The target, a bacterial SEL1-like repeat protein or one domain of it: MRTSIVVISCVLLSANAALAQDCKDGLAAYATEDYPKAVTIFQPLAAKGDDCAQYQLGEMYMQGKGVPQDKARALELFKKAAAQGNQKAKLMAGFLERK

The starting binder, a nanobody of 125 residues: QVQLVESGGGSVQAGGSLRLSCAASGQINDDHILGWFRQAPGKEREGVAALTADGASTYYADSVKGRFTVSLDNAKNTVYLQMNSLKPEDTALYYCAAVNPLRTSFLDFGNTGYWGQGTQVTVSA

Backbone model:
């Protein structure tokens, strides 16, 4: 009873797996100092609520890497990530609010 | 220039406690985040605990939350890491760091931050 139906189902399940960039892809670009590429990867992830990307993009705005420095936007991103339980973002939001 | 000297490492059995100290020479100000990092053999360096220079905001890695406490003694210019309920997984070289996040990433501090030579913590089963 094992047939091409079982094989087709496995292939279809594999073919339906979504390929998506994640925060690690942006971090890899950041590690090679390709800041424009890192921003291009982090921005859509942060917009979708990825707390890792919100945190990393916040640091980039805080330091002016790949984007002009913008502490207010950095704080906004850190607060969004902190609201999701990102503890590093909570620390950075606390740091910036005292500035 | 800030120089950092860690101390207080050693060997302890699981369930034990250690207190790490990080004495800073030079001025630590509100432009710094102060923290502890660790690196186990074959692993990447990771942040363990950190605080703002006024002590008002703290960070703990999930793996140490509830067991470790970071604190600052401004009079002694010294950062502490109280480590309780130690586990073999806590075995690592522990580094103290002072980082200005406006100039360098908190997670990528090894490029431009101030940090010491490290103190070894070994936890046996």

The site was mostly helical. Target residues M62, L91, M92 and F95 formed a hydrophobic patch, ringed by polar and charged side chains such as E59, Q63, K88, R98 and K99, and all three CDR loops of the binder reached it. Every structure and every change in binding here was computed, not measured at the bench. Numbering runs sequentially along each chain and follows no antibody scheme, and all swaps were made in the binder.

The first step was T52→V + L102→M. T52, in CDR2, rested on target F95, while L102, in CDR3, lay against target M62, K71 and F95. Predicted binding stayed about the same, and the starting design remained the running best. M102 kept the leucine's partners, V52 touched target R98 as well as F95, and binder Y60 and D62 gained hydrogen bonds to target Q87. The added contacts brought no clear benefit.

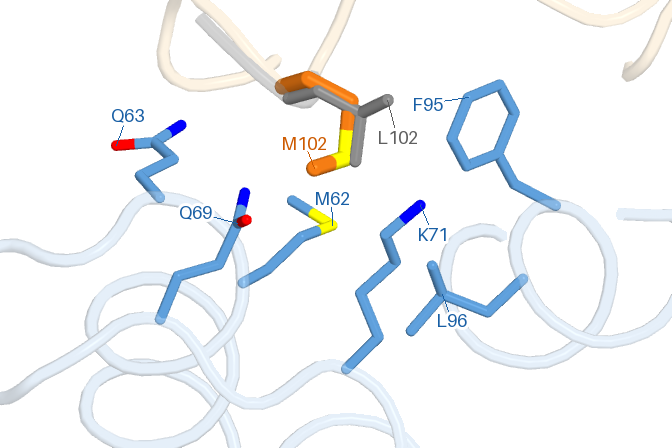
The L102→M swap near target M62, K71 and F95, with the old side chain in gray, the new one in orange and target residues in blue. These views use one predicted model apiece and draw its polar contacts as dashes; the text follows the consensus of the predictions, so the two can differ.

Next came R103→S, at a CDR3 arginine that only grazed target Q63. The calculation was indifferent, so the swap was left behind. Serine grazed the same glutamine, which suggested that the long, charged side chain had contributed little.

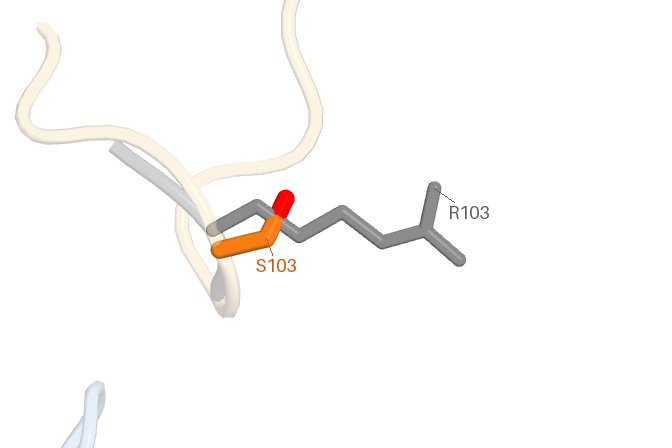
The R103→S swap, with no target residue near enough to be drawn.

One position along, T104→L replaced a threonine whose backbone formed a hydrogen bond with target Q63. The predicted effect was neutral, and threonine stayed. Leucine made the same bond, as one might expect of a contact that used the main chain.

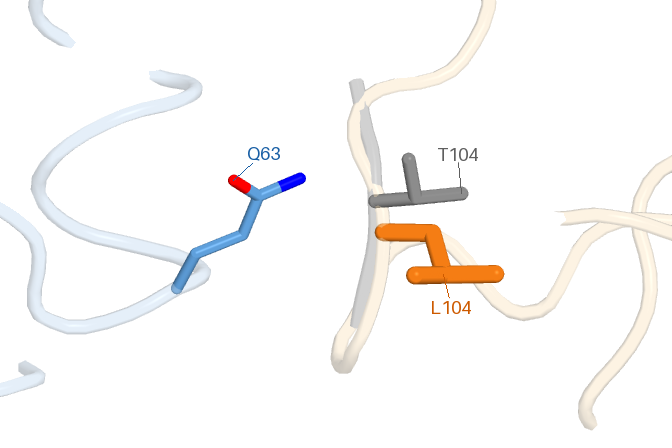
The T104→L swap beside target Q63.

In CDR2, S57→P removed a serine that was hydrogen-bonded to target R98. Predicted binding was weaker, and the swap was dropped. The variant could not be placed reliably on the target, so its contacts were unknown. Proline lacks both a hydroxyl and a backbone NH, and it restricts the chain, so it may have cost the bond or distorted the loop.

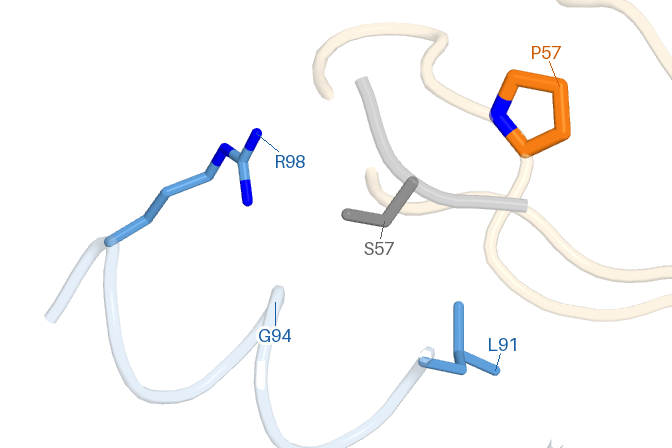
The S57→P variant laid onto the earlier design's pose, near target L91, G94 and R98.

The following step, L102→F, changed the leucine that sat against target M62, K71 and F95. The calculation favored it, and this design became the running best. F102 held all those partners and also reached target L96. The larger ring probably filled this hydrophobic corner more fully than leucine or methionine, neither of which had made that contact.

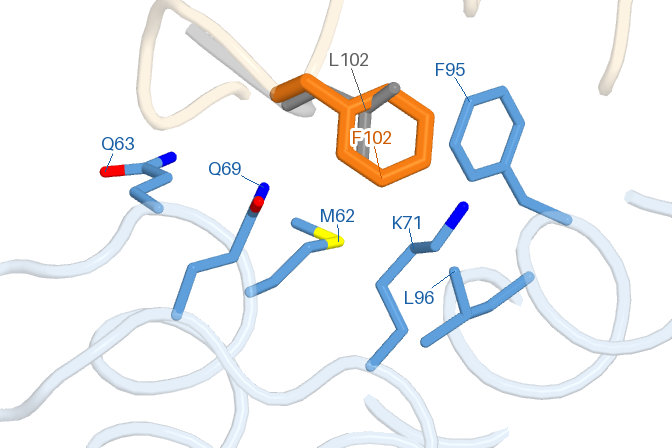
The L102→F swap among target M62, K71, F95 and L96.

With F102 in place came A56→G + N111→E. A56, in CDR2, leaned on target R98, and N111, in CDR3, had no consistent partner. Predicted binding hardly moved, and neither swap was kept. Glycine only brushed the arginine, and E111 found no lasting contact, so the alanine's methyl group seemed to matter little.

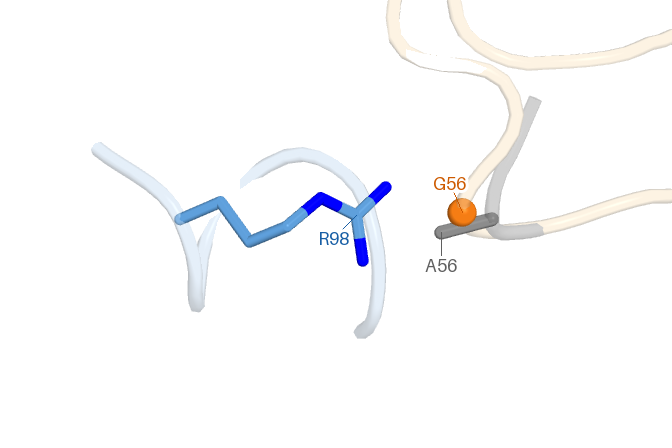
The A56→G swap beside target R98.

S57→D + F109→W then changed the serine bonded to target R98, along with a CDR3 phenylalanine that made no regular contact. The result was a tie in the calculation, leaving the running best as it was. D57 formed a salt bridge with target R98 and touched G94, while W109 stayed out of the interface. An exposed salt bridge competes with water, which may be why it offered no clear advantage over the serine's bond.

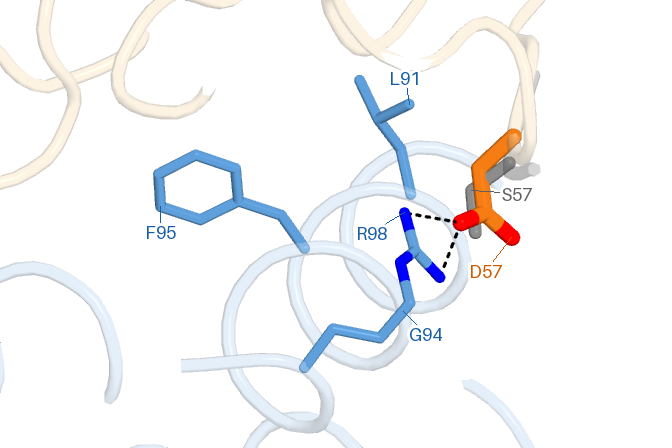
The S57→D swap near target L91, G94, F95 and R98.

N111→E was then tried alone, again at the asparagine without a settled partner. Its predicted effect was negligible, and it was not carried forward. This time E111 formed a salt bridge with target K65. That pairing had been absent when the same swap accompanied A56→G, so it was probably loose and peripheral.

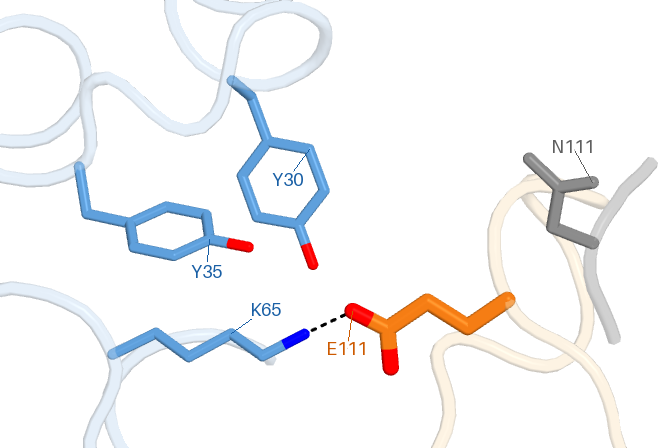
The N111→E swap near target Y30, Y35 and K65.

The next step, L107→F + D108→N, changed neighbors in CDR3. L107 lay against target K88 and made a backbone hydrogen bond to it, while D108 sat close to another negative charge, target E59. Predicted binding was much stronger, and both swaps joined F102 in the running best. F107 covered target K88 and L91, and N108 rested on target Y30 and hydrogen-bonded to Q56. The ring likely extended the hydrophobic contact, while the amide relieved a repulsion with little change in shape. Because the swaps arrived together, the gain could not be assigned to either one.

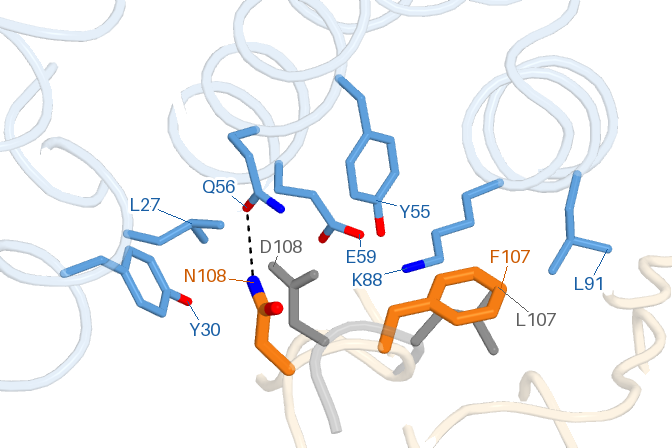
The L107→F + D108→N swaps among target Y30, Q56, E59, K88 and L91.

Back in CDR2, Y59→V replaced a tyrosine that spanned target Q87, K88 and L91. The predicted effect was negative, so tyrosine stayed. Valine still met target Q87 and L91 but lost K88, and a new contact between binder F102 and target K99 did not make up the difference. The short, branched side chain probably covered too little of this surface.

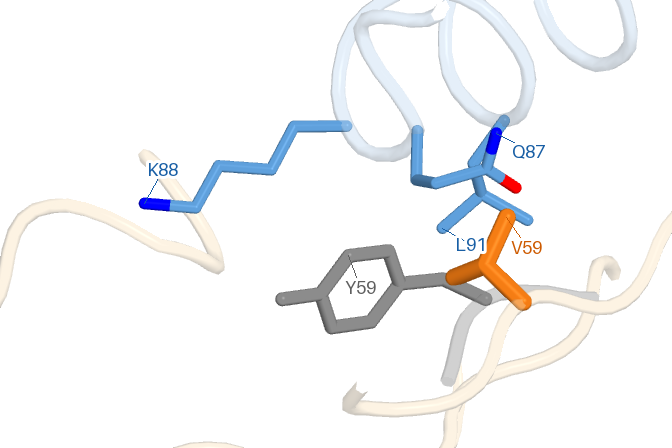
The Y59→V swap against target Q87, K88 and L91.

T104→G took the side chain from a threonine that by now only skimmed target Q63. The calculation showed no real preference, and the swap was set aside. Glycine skimmed the same residue. Binder A56 lost its contact with target R98, and binder P101 its backbone bond to target Q63, which suggested that neither contact was essential.

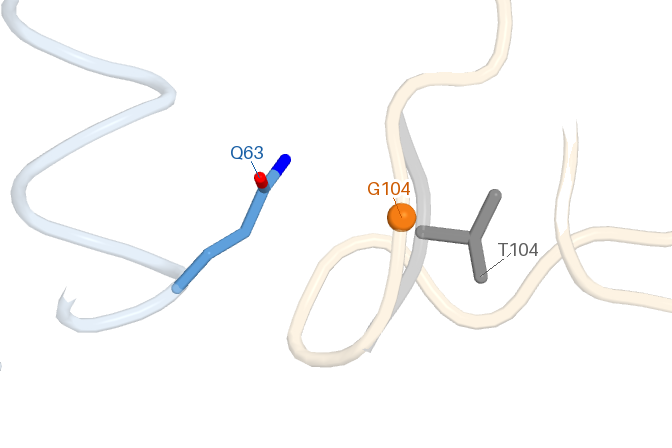
The T104→G swap beside target Q63.

A56→G + T104→G combined two earlier swaps, at the alanine on target R98 and the threonine near target Q63. Predicted binding was essentially unchanged, and the running best stood. Both glycines made only glancing contact, and binder P101 again lost its backbone bond. Meanwhile binder D54, S57 and N108 gained contacts with target R98, L91 and E59, respectively. The edges of the interface seemed able to rearrange at little cost.

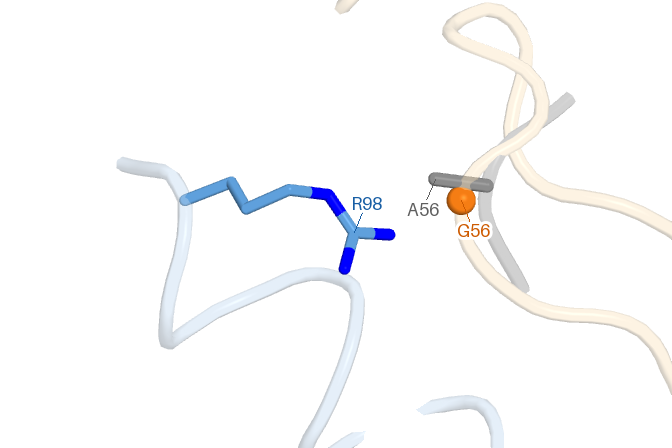
The A56→G swap from this pair, beside target R98.

Then came P101→F + F107→L. P101, in CDR3, nestled against target M62, M92 and F95, with a backbone bond to Q63, and F107 covered target K88 and L91. The calculation strongly disfavored the pair, and it was discarded. No dependable model of the complex emerged. A bulky ring may not have fitted where proline shaped the loop, but the return to leucine at 107 could also have been responsible.

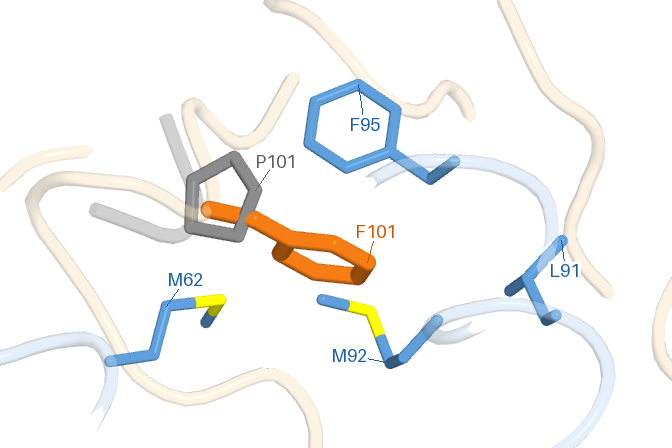
The P101→F swap near target M62, L91, M92 and F95.

Y59→F + F107→H altered two rings that shared target K88 and L91, with the tyrosine also touching Q87. Predicted binding was much weaker, and neither swap survived. F59 kept all the tyrosine's partners, whereas H107 scarcely reached target K88 and no longer met L91. That pointed to the smaller, more polar histidine as the likelier cause, although the loss of the tyrosine's hydroxyl was not tested alone.

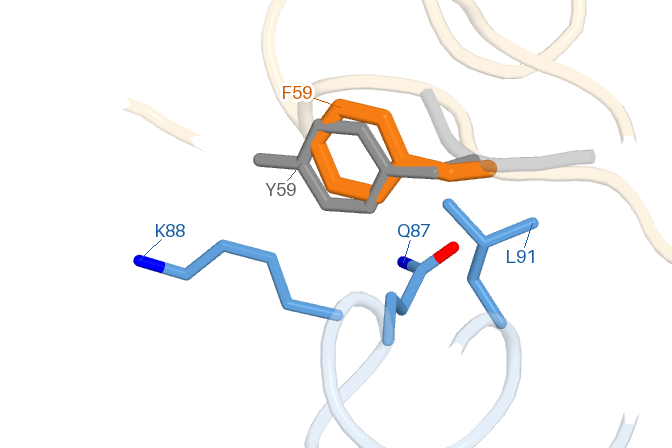
The Y59→F swap against target Q87, K88 and L91.

In S57→R + F107→I, the outgoing residues were the serine bonded to target R98 and the ring on target K88 and L91. The predicted effect was strongly negative, and the running best held. R57 touched target G94 but made no bond to R98, and binder T52 and A56 also lost contacts with that arginine. I107 shifted to target L27, Y30, Q56 and E59, while binder I33 came away from target M92. Repulsion between the arginines and a displaced CDR3 were both plausible causes.

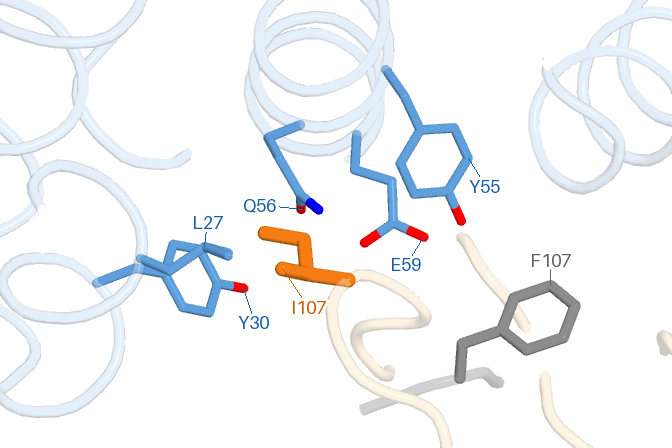
The F107→I swap, with the old binder laid onto the new pose, near target L27, Y30, Q56 and E59.

T58→S + Y59→R changed a CDR2 threonine at the fringe of target L91 and the tyrosine across target Q87, K88 and L91. This pair was disfavored by the calculation and was not kept. Both new residues had the same partners as the old ones, so the contacts did not explain the result. One possibility was that a flexible, positive arginine suited the neighborhood of target K88 less well than a flat, neutral ring.

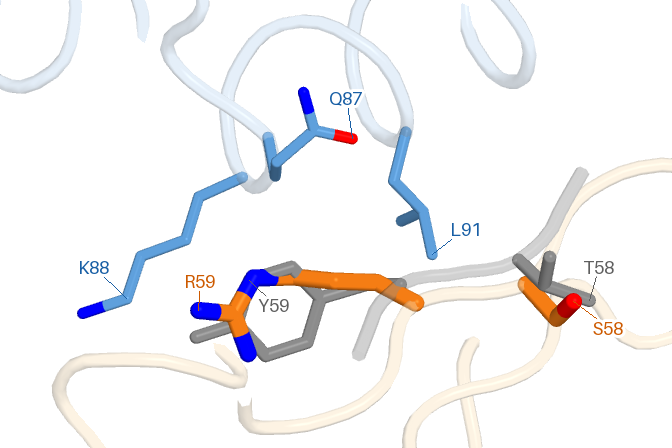
The T58→S + Y59→R swaps near target Q87, K88 and L91.

F107→Y + N108→A added a hydroxyl to the ring on target K88 and L91, and removed the amide that met target Y30 and Q56. Predicted binding came out far weaker, and the pair was dropped. Y107 only grazed target Y55 and K88, A108 had no stable partner, and binder T52 lost its hydrogen bond to target R98. The hydroxyl may have unseated the ring, or the missing amide may have loosened the loop; this step could not separate the two.

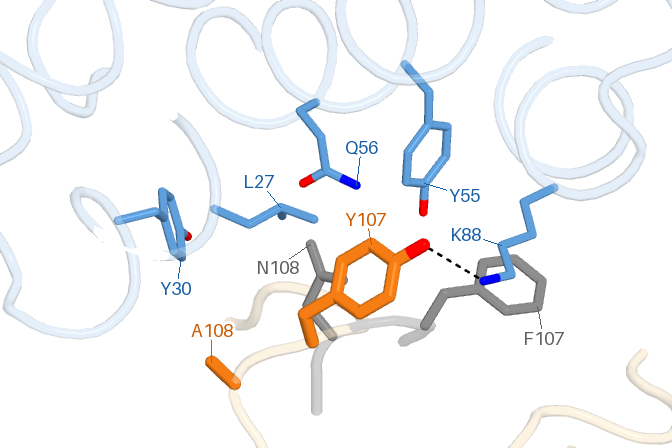
The F107→Y + N108→A swaps, with the old binder laid onto the new pose, near target Y30, Y55, Q56 and K88.

The best design overall carried L102→F + L107→F + D108→N, all in CDR3. Its predicted binding was much stronger than that of the starting nanobody, and its interface was modelled with confidence.

Its sequence: QVQLVESGGGSVQAGGSLRLSCAASGQINDDHILGWFRQAPGKEREGVAALTADGASTYYADSVKGRFTVSLDNAKNTVYLQMNSLKPEDTALYYCAAVNPFRTSFFNFGNTGYWGQGTQVTVSA

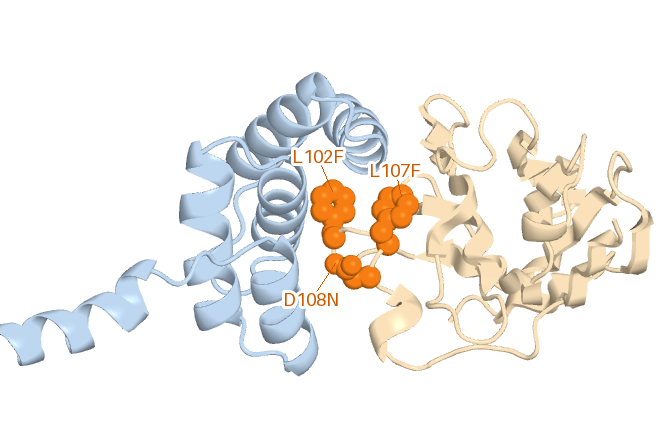
The whole final complex, with the target in pale blue, the binder in pale orange and the side chains that differ from the start as orange spheres.

So what did this target want from a binder? The predictions favored broad nonpolar cover of its central patch. Binder I33 and P101 sat over target M92 and F95, and phenylalanine at 102 extended the cover to target L96. Across target K88 and L91, the preferred arrangement was a pair of aromatic rings, binder Y59 and F107. Beside F107 went a neutral amide at 108, bonding to target Q56 where an acid had faced E59.

At the rim, the favored design met positive charges with acidic or small polar side chains: binder D31 paired with target K99, and binder T52, D54 and S57 surrounded target R98. On the acidic side, binder S105 bonded to target E59. Binder positions 56, 103, 104, 109 and 111 tolerated the swaps tried but offered no predicted gain.

The predictions argued against proline at 57 and valine at 59. Less certainly, because the swaps came in pairs, they argued against arginine at either position, a bulky ring at 101, and an acid or alanine at 108. Every variant that gave up F107 had much weaker predicted binding, and although each carried a second swap, that pattern favored keeping the phenylalanine.